The target is a DUF5678 domain-containing protein from Tannerella serpentiformis.

Target sequence: MRNRNIVEIRVAIRQYKNYWWACLFGKPDIEVTGPTEENVKSQIRDHLYEQQSLGQYPPKAVFEIMYVYRPPRLNH

Starting antibody Fv, with VH and VL each numbered sequentially: VH: EVQLVQSGAEVKKPGESLKISCKGSGYTITFYTISWVRQMPGKGLEWMGFISLNNGFTNYAPSFQGQVTISADKSISTAYLQWSSLKASDTAMYYCARDQVFAEQPTLYSWGQGTLVTVSS VL: DIQMTQSPSSLSASVGDRVTITCRASQSIDDWLAWYQQKPGKAPKLLIYAASGLASGVPSRFSGSGSGTDFTLTISSLQPEDFATYYCQQSDDDPWTFGQGTKVEIK

Folding the sequences together gives this model.
Amino acid sequence: MRNRNIVEIRVAIRQYKNYWWACLFGKPDIEVTGPTEENVKSQIRDHLYEQQSLGQYPPKAVFEIMYVYRPPRLNH
Amino acid sequence: EVQLVQSGAEVKKPGESLKISCKGSGYTITFYTISWVRQMPGKGLEWMGFISLNNGFTNYAPSFQGQVTISADKSISTAYLQWSSLKASDTAMYYCARDQVFAEQPTLYSWGQGTLVTVSS
Amino acid sequence: DIQMTQSPSSLSASVGDRVTITCRASQSIDDWLAWYQQKPGKAPKLLIYAASGLASGVPSRFSGSGSGTDFTLTISSLQPEDFATYYCQQSDDDPWTFGQGTKVEIK
């Protein structure tokens, strides 16, 4: 039976000219880059589940991820 | 904290190939990005591009696209910068630097000691 | 590409002087700007992140200010160990670019 413990996660995300970038708020050693928005979002989710399996989050936590978009920089 | 140790100085002739390395020491982490920065003799710093050790994703500054190859071996926490055919104009100091995020911005925080590449006949 | 222009290219100052170095971006970069110090024969060292954040271990005589296109690095009381070249760098757009550098000489 799944516990309804919600863990709120904030992620800074932005598009550079040729790639996407994201990082976890408050965890400066966790940043990801990739060719698409979904690619970086998938990397963030994979990281959170890995951290959960390592005991950094409650094993029954449900992640609620809020993506905070930075303004894109496209061809000035 | 990650320390970056670069391979030693190189003296090469035009047309030769070269691969220099940048090894992260301490513990292995897969969620960081290594940038390469060129400094020509007596000149400023030029960002060349990066590689994400997590997935091998690379990006190049336009002026370096097709001029060098950035690669990595994440099993040994090492990034590489490679030329297939060196030119005299490739003579420079080459730094690697690891991104660290401050205020939700990437910043070149940890720097290797540099690798001097000299290309002359 | 975002061009970063530093001023002055070089300066000479005495120990104890207030030193001001400016950096101008060719378009707004909000506060996505860092300052680095480089001593001869050494790798650059981060001083300031996000235009005004002081990096760990950096003396409080260093400060950064600005947003948008105009940025300033200030050394409130120049010390002999501050003899170096200083670079600004934007991380707002690809490719990341550095200013041309400002050489600070102690007289």

All structures and binding effects described here are predicted by computation, and none has been measured.

Round 1 puts isoleucine in place of VH Asn59, tyrosine in place of VH Val101 and valine in place of VH Glu104. On the target, whose residues carry no chain label, Asn59 touches Tyr19, while Val101 rests against Trp21, Cys23, Pro28 and Glu31. VH Glu104 meets Ala12 and Phe25 and pairs with Arg70. When introduced into this binder, the substitutions are predicted to impair binding. The pose shifts, the salt bridge disappears, and both new CDR-H3 residues reach Tyr16. The loop may fit poorly with a bulkier residue at 101 and no acid at 104.

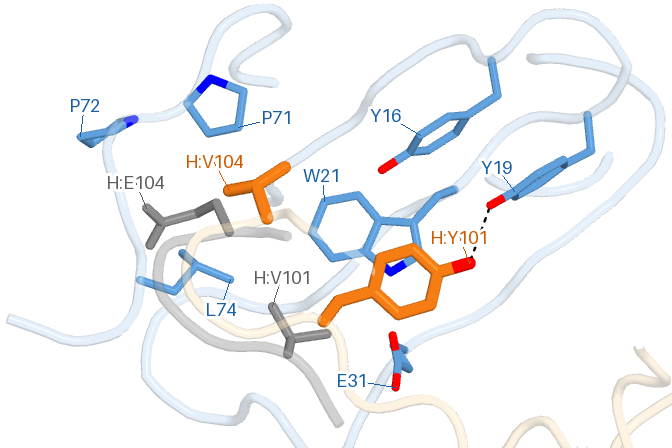
Valine in place of VH Glu104 and tyrosine in place of VH Val101 near Tyr16, Tyr19 and Trp21, with the old binder laid onto the new pose (old side chains gray, new orange, target blue). Each close-up shows one of several predicted models, with close polar atoms joined by dashes; some don't hold up in repeat predictions, and the text doesn't count them.

Round 2 tries tyrosine in place of VH Phe31, serine in place of VH Gln100 and serine in place of VL Asp94. VH Phe31 lies against Val32 and His47, VH Gln100 grazes Pro28, and VL Asp94 engages the Tyr16 to Tyr19 turn. With these in place, the binder appears to outbind the template in the prediction, and it becomes the new template. VH Tyr31 keeps the ring contacts, adds Ile30, and hydrogen-bonds to Glu50 and the Glu31 backbone. The serines make little contact, so the added hydroxyl on the ring is a plausible contributor, though it is not tested alone.

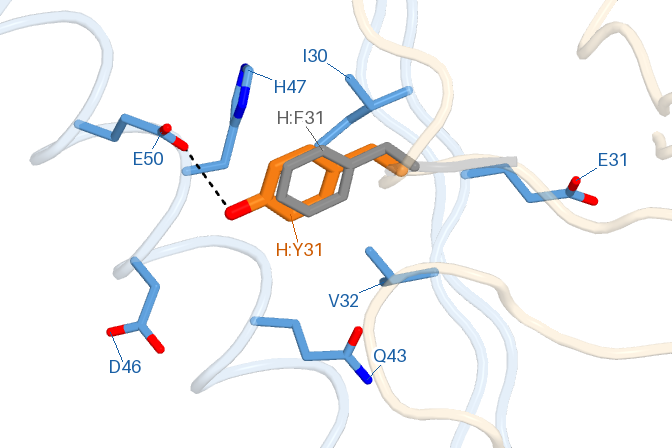
Tyrosine in place of VH Phe31, with Ile30, Glu31, Val32, His47 and Glu50.

Round 3 brings isoleucine in place of VH Asn59, glycine in place of VL Ser94 and tyrosine in place of VL Pro95. The first touches Tyr19, the second brushes Tyr16 and Tyr19, and the third has no steady partner. As a result of the substitutions, predicted affinity roughly holds, and the template stays. VH Ile59 still meets Tyr19, VL Gly94 bonds to it through the backbone, and VL Tyr95 skims Asn18. This edge of the interface seems tolerant.

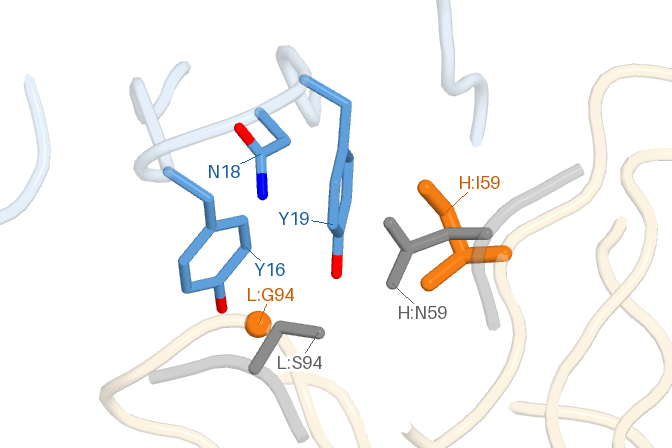
Glycine in place of VL Ser94 and isoleucine in place of VH Asn59, with Tyr16, Asn18 and Tyr19.

Round 4 has tyrosine in place of VH Asp99, phenylalanine in place of VH Val101 and leucine in place of VL Ser28. VH Asp99 sits close to the like-charged Glu31, VH Val101 contacts Cys23, Phe25, Asp29 and Glu31, and VL Ser28 makes a backbone hydrogen bond to Arg73. Introduced together, they impair modelled binding. VH Tyr99 lies against Glu31, VH Phe101 trades Glu31 for Trp21 and Ile30, and the bond to Arg73 goes. That loss, or crowding by two rings, may outweigh relief of the charge repulsion.

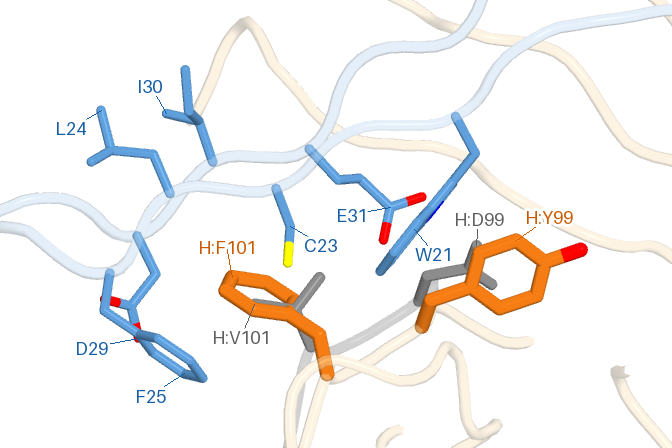
Phenylalanine in place of VH Val101 and tyrosine in place of VH Asp99, with Trp21, Cys23, Phe25 and Glu31.

Round 5 tests aspartate in place of VH Pro106, which rests on Trp21. With aspartate there, the binder is predicted to underperform the template by a wide margin. No reliable pose emerges. Proline probably both shapes CDR-H3 and offers the indole a nonpolar surface, whereas aspartate does neither and may bring another negative charge near Glu31.

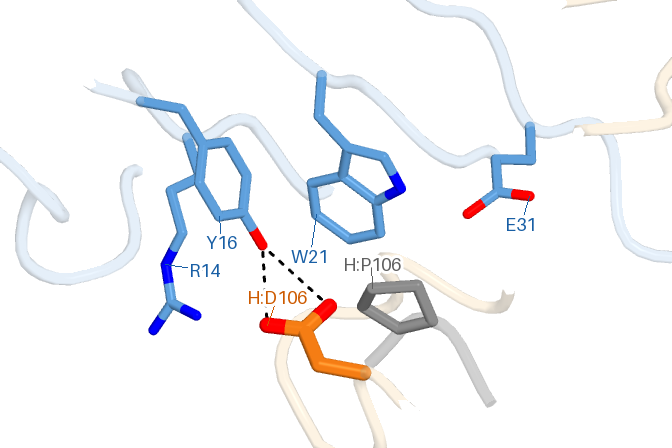
Aspartate in place of VH Pro106, with Arg14, Tyr16, Trp21 and Glu31.

Round 6 puts tyrosine in place of VH Asn54, a hydrogen-bond partner of Gln43. As a result, computed affinity decreases. The ring lies along Gln43 and Asp46 and bonds to Asp46, but the bond to Gln43 is gone. VH Tyr31 also loses Val32, and VH Asn55 swaps the Thr33 backbone for Asn39. A large ring beside this target helix seems to unsettle its neighbours.

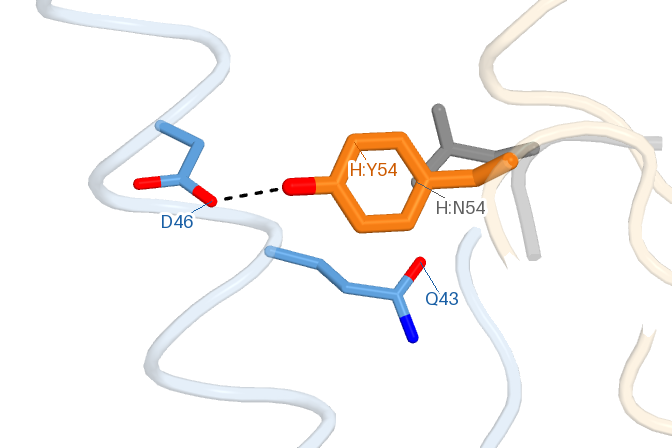
Tyrosine in place of VH Asn54, with Gln43 and Asp46.

Round 7 combines tyrosine in place of VH Asp99, beside Glu31, with glutamine in place of both VL Ile29 and VL Pro95, neither of which steadily touches the target. In this binder, the set is expected to impair binding. VH Tyr99 again contacts Glu31 without a hydrogen bond, while VH Val101 loses Glu31 and VH Glu104 loses Phe25. The glutamines add almost no contact and could disturb the VL loops from within, so the tyrosine's share is uncertain.

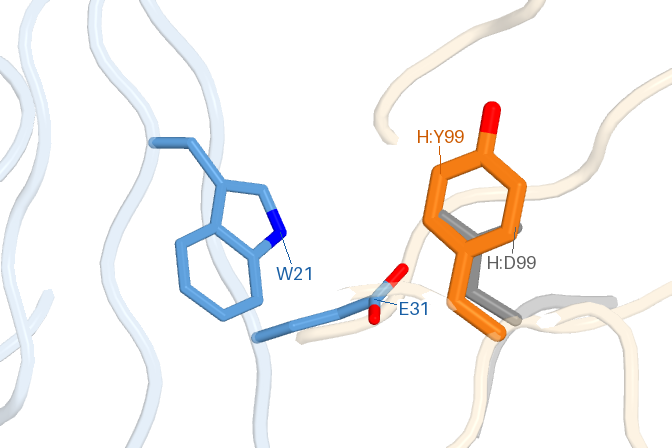
Tyrosine in place of VH Asp99, with Trp21 and Glu31.

Round 8 tries glycine in place of VH Glu104, which pairs with Arg10 and lies across Ala12, Cys23 and Phe25. With glycine in place, the binder appears to underperform the template in the model. Only glancing contacts remain at this position. Glutamate probably serves twice, its carbon chain covering a nonpolar patch and its charge complementing the nearby arginines.

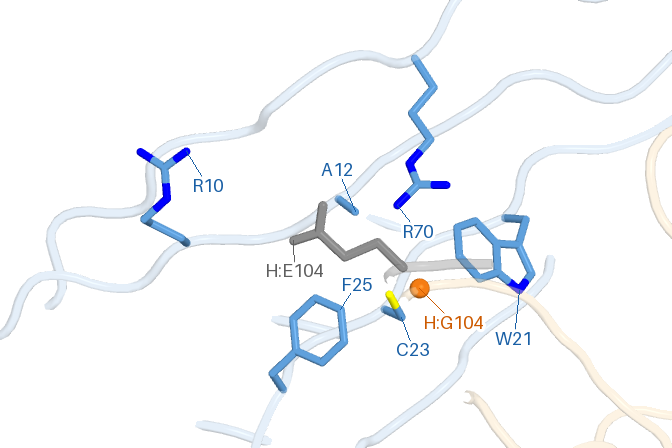
Glycine in place of VH Glu104, with Arg10, Ala12, Cys23, Phe25 and Arg70.

Round 9 brings asparagine in place of VH Ile29, glycine in place of VH Ser52 and tyrosine in place of VL Pro95. Of these, only VH Ser52 reaches the target, lightly, at Thr33 and Gln43. As a result of the substitutions, predicted affinity increases, and this design becomes the template. The new residues make only faint contacts, which do not explain the gain. Nearby, VH Tyr32 forms a backbone bond with Glu31, and VH Asn55 bonds to Asn39 and meets Gln43, suggesting that the loops settle differently.

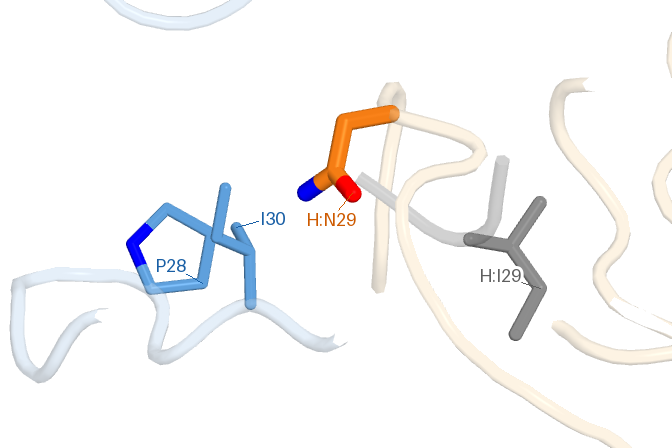
Asparagine in place of VH Ile29 near Pro28 and Ile30, with the old binder laid onto the new pose.

Round 10 has proline in place of VH Asn29, glycine in place of VH Glu104 and leucine in place of VH Pro106. The asparagine grazes Pro28 and Ile30, the glutamate spans its nonpolar patch and pairs with Arg10 and Arg70, and the original proline meets Trp21. When introduced, the three severely impair predicted binding. VH Pro29 touches Pro28 and VH Leu106 touches Trp21 and Glu31, but both salt bridges vanish. Glycine at 104 is already unfavorable alone, and losing the proline may loosen CDR-H3 further.

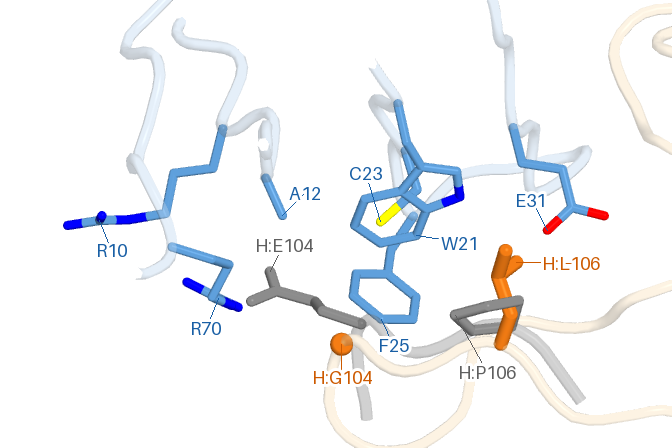
Glycine in place of VH Glu104 and leucine in place of VH Pro106, with Arg10, Trp21, Phe25, Glu31 and Arg70.

Round 11 puts threonine in place of VH Asn54, glutamine in place of VH Phe57 and glutamine in place of VL Ser28. VH Asn54 bonds to Gln43, VH Phe57 covers Tyr19, Thr33, Gly34 and Pro35, and the VL Ser28 backbone bonds to Arg73. With these in place, the binder is predicted to fall far below the template. The complex cannot be placed with confidence. Losing the broad aromatic contact is a likely cause, though the other two substitutions may contribute.

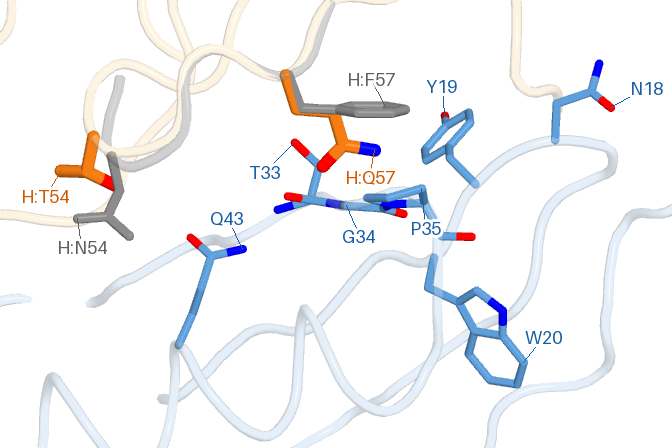
Glutamine in place of VH Phe57 and threonine in place of VH Asn54 near Tyr19, Pro35 and Gln43, with the variant laid onto the earlier pose.

Round 12 tries leucine in place of VH Gly52, threonine in place of VH Val101 and glycine in place of VL Ser91. VH Gly52 brushes Thr33, VH Val101 sits among Cys23, Phe25, Asp29 and Glu31, and VL Ser91 makes a backbone bond to Tyr16. As a result, computed affinity drops sharply. There is no trustworthy pose to inspect. Leucine may overfill a tight space, and threonine would put a hydroxyl against a partly nonpolar surface.

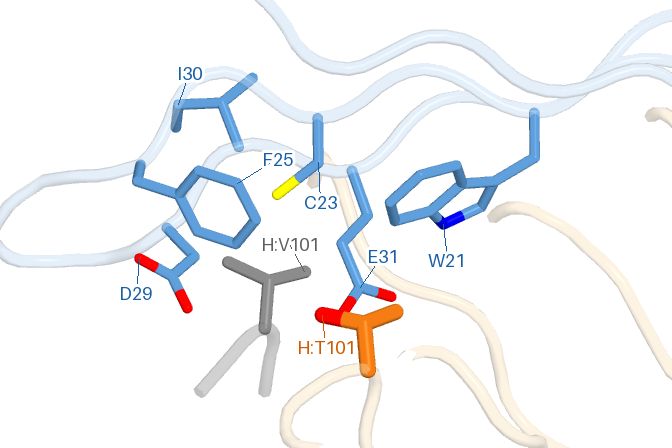
Threonine in place of VH Val101, with Trp21, Cys23, Phe25 and Glu31.

Round 13 brings asparagine in place of VH Phe50, glutamine in place of VH Phe57 and glutamate in place of VL Trp32. Both phenylalanines lie against Tyr19 and Thr33, and the tryptophan lies against Arg14. Introduced into this binder, the substitutions are predicted to impair binding greatly. VH Asn50 loses touch with the target, and VH Gln57 keeps only Thr33 and Gly34. VL Glu32 forms salt bridges with Arg14 and Arg70, but these apparently cannot make up for three lost rings.

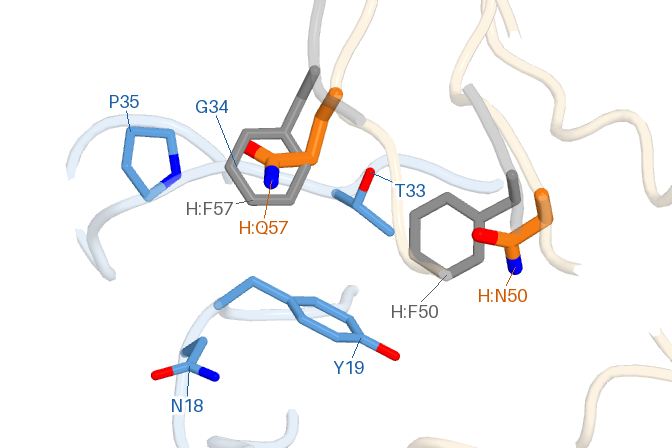
Glutamine in place of VH Phe57 and asparagine in place of VH Phe50, with Tyr19, Thr33, Gly34 and Pro35.

Round 14 tests phenylalanine in place of VL Trp32, the neighbour of Arg14. With phenylalanine in place, the binder appears to match the template in the prediction, and the template is kept. The smaller ring meets both Arg14 and Arg70, so either aromatic seems an adequate surface for the arginines.

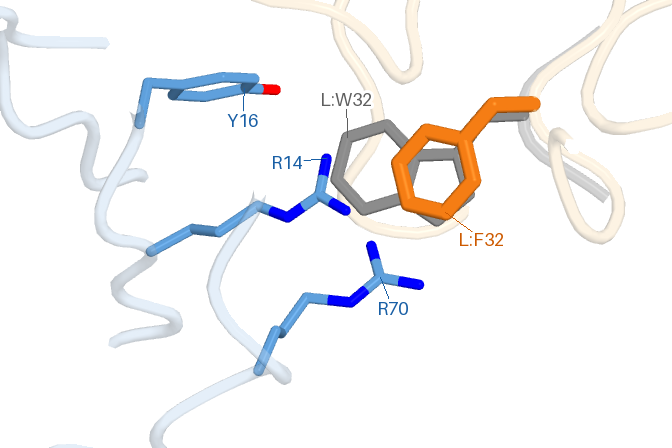
Phenylalanine in place of VL Trp32, with Arg14, Tyr16 and Arg70.

Round 15 has serine in place of VH Gly52, leucine in place of VL Ala55 and aspartate in place of VL Ser94. VH Gly52 skims Thr33, VL Ala55 has no steady partner, and VL Ser94 bonds to the Lys17 backbone. Predicted affinity holds about level, and the template is unchanged. VH Ser52 still skims Thr33, VL Leu55 stays clear of the target, and VL Asp94 engages Lys17, Asn18 and Tyr19. The VH Tyr32 and VH Asn55 contacts from round 9 disappear, so gains and losses may cancel.

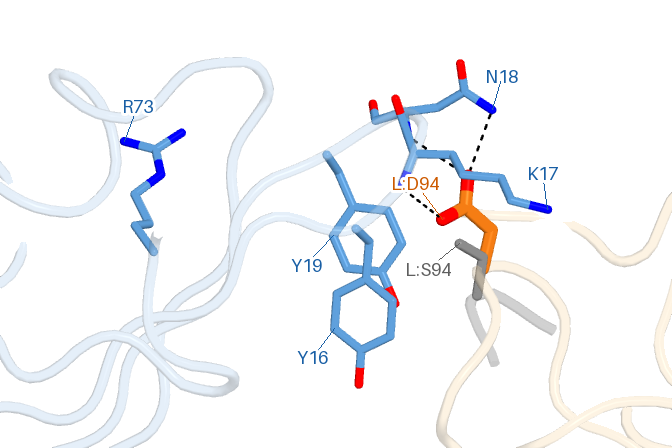
Aspartate in place of VL Ser94, with Lys17, Asn18 and Tyr19.

Round 16 puts histidine in place of VH Asp99, whose carboxylate lies against Glu31. When introduced into this binder, histidine improves predicted binding, and the design becomes the template. It keeps the contact and adds a hydrogen bond to Glu31, turning a likely repulsion into an attraction. Tyrosine also removes the charge in rounds 4 and 7, but it is larger, makes no such bond and comes with other substitutions.

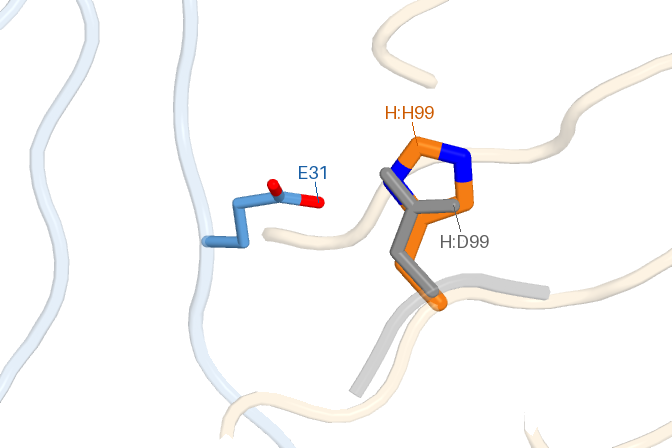
Histidine in place of VH Asp99, with Glu31.

Round 17 tries serine in place of each of VH Thr33, VL Asp30 and VL Asp93. The threonine bonds to Glu31, VL Asp30 has no steady contact, and VL Asp93 pairs with Arg73. With the serines in place, the binder is expected roughly to match the template, which stays. VH Ser33 preserves the hydrogen bond, while VL Ser93 gives up the salt bridge. That bridge may be dispensable because VL Asp92 also pairs with Arg73.

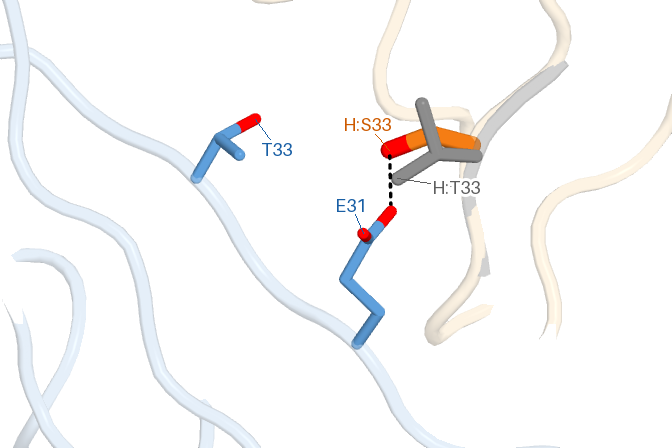
Serine in place of VH Thr33, with the target's Glu31 and Thr33.

Round 18 brings alanine in place of VH Tyr32, glutamate in place of VH Thr33 and proline in place of VH Phe102. These respectively graze Asp29 and Glu31, bond to Glu31, and rest on Pro28. As a result of the substitutions, computed affinity holds, and the template remains. VH Ala32 makes a backbone bond with Glu31, VH Glu33 bonds to the target's Thr33, and VH Pro102 only brushes Pro28. The new bonds may offset the lost contacts and the added acid near Glu31.

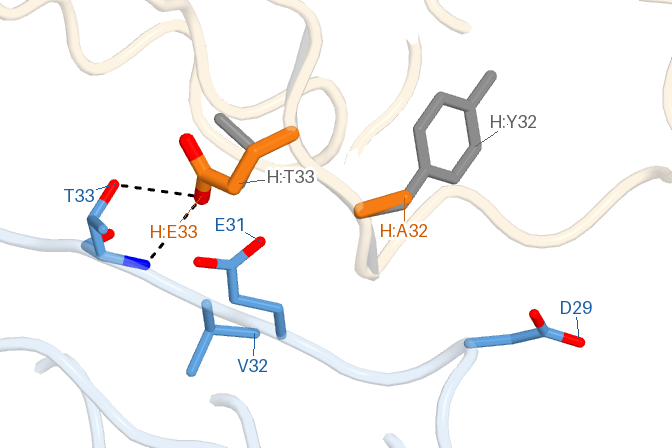
Glutamate in place of VH Thr33 and alanine in place of VH Tyr32, with the target's Asp29, Glu31 and Thr33.

The best design overall comes from round 16 and carries VH Asn29, Tyr31, Gly52, His99 and Ser100 with VL Ser94 and Tyr95. It is predicted to bind far better than the start, with a confidently modelled interface.

Final sequence: VH: EVQLVQSGAEVKKPGESLKISCKGSGYTNTYYTISWVRQMPGKGLEWMGFIGLNNGFTNYAPSFQGQVTISADKSISTAYLQWSSLKASDTAMYYCARHSVFAEQPTLYSWGQGTLVTVSS VL: DIQMTQSPSSLSASVGDRVTITCRASQSIDDWLAWYQQKPGKAPKLLIYAASGLASGVPSRFSGSGSGTDFTLTISSLQPEDFATYYCQQSDDSYWTFGQGTKVEIK

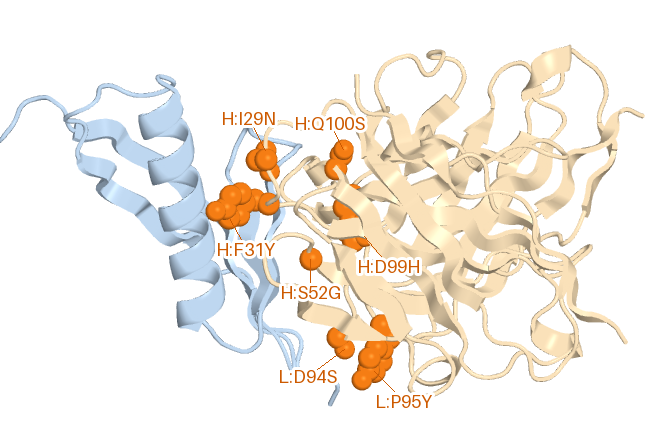
The final complex, with the target pale blue, the binder pale orange and side chains that differ from the start as orange spheres.

Against this target, the predictions favor hydrogen-bond donors around Glu31, above all histidine at VH 99, with threonine or serine at VH 33. They favor tyrosine at VH 31, reaching His47 and Glu50, and a compact asparagine at VH 54 beside Gln43. The nonpolar face of Trp21, Cys23 and Phe25 is best served, among the residues tried, by valine at VH 101, glutamate at VH 104 and proline at VH 106. Phenylalanines at VH 50 and 57 cover Tyr19 and Thr33, while tryptophan or phenylalanine at VL 32 and the unvaried VL Asp92 hold Arg14 and its neighbouring arginines. VL 93 and 94 look more forgiving.

The clearest things to avoid, each tested alone, are aspartate at VH 106, glycine at VH 104 and tyrosine at VH 54. With less certainty, since they come in combinations, the predictions also disfavor rings at VH 101, bulk at VH 52 and polar replacements for the interface phenylalanines.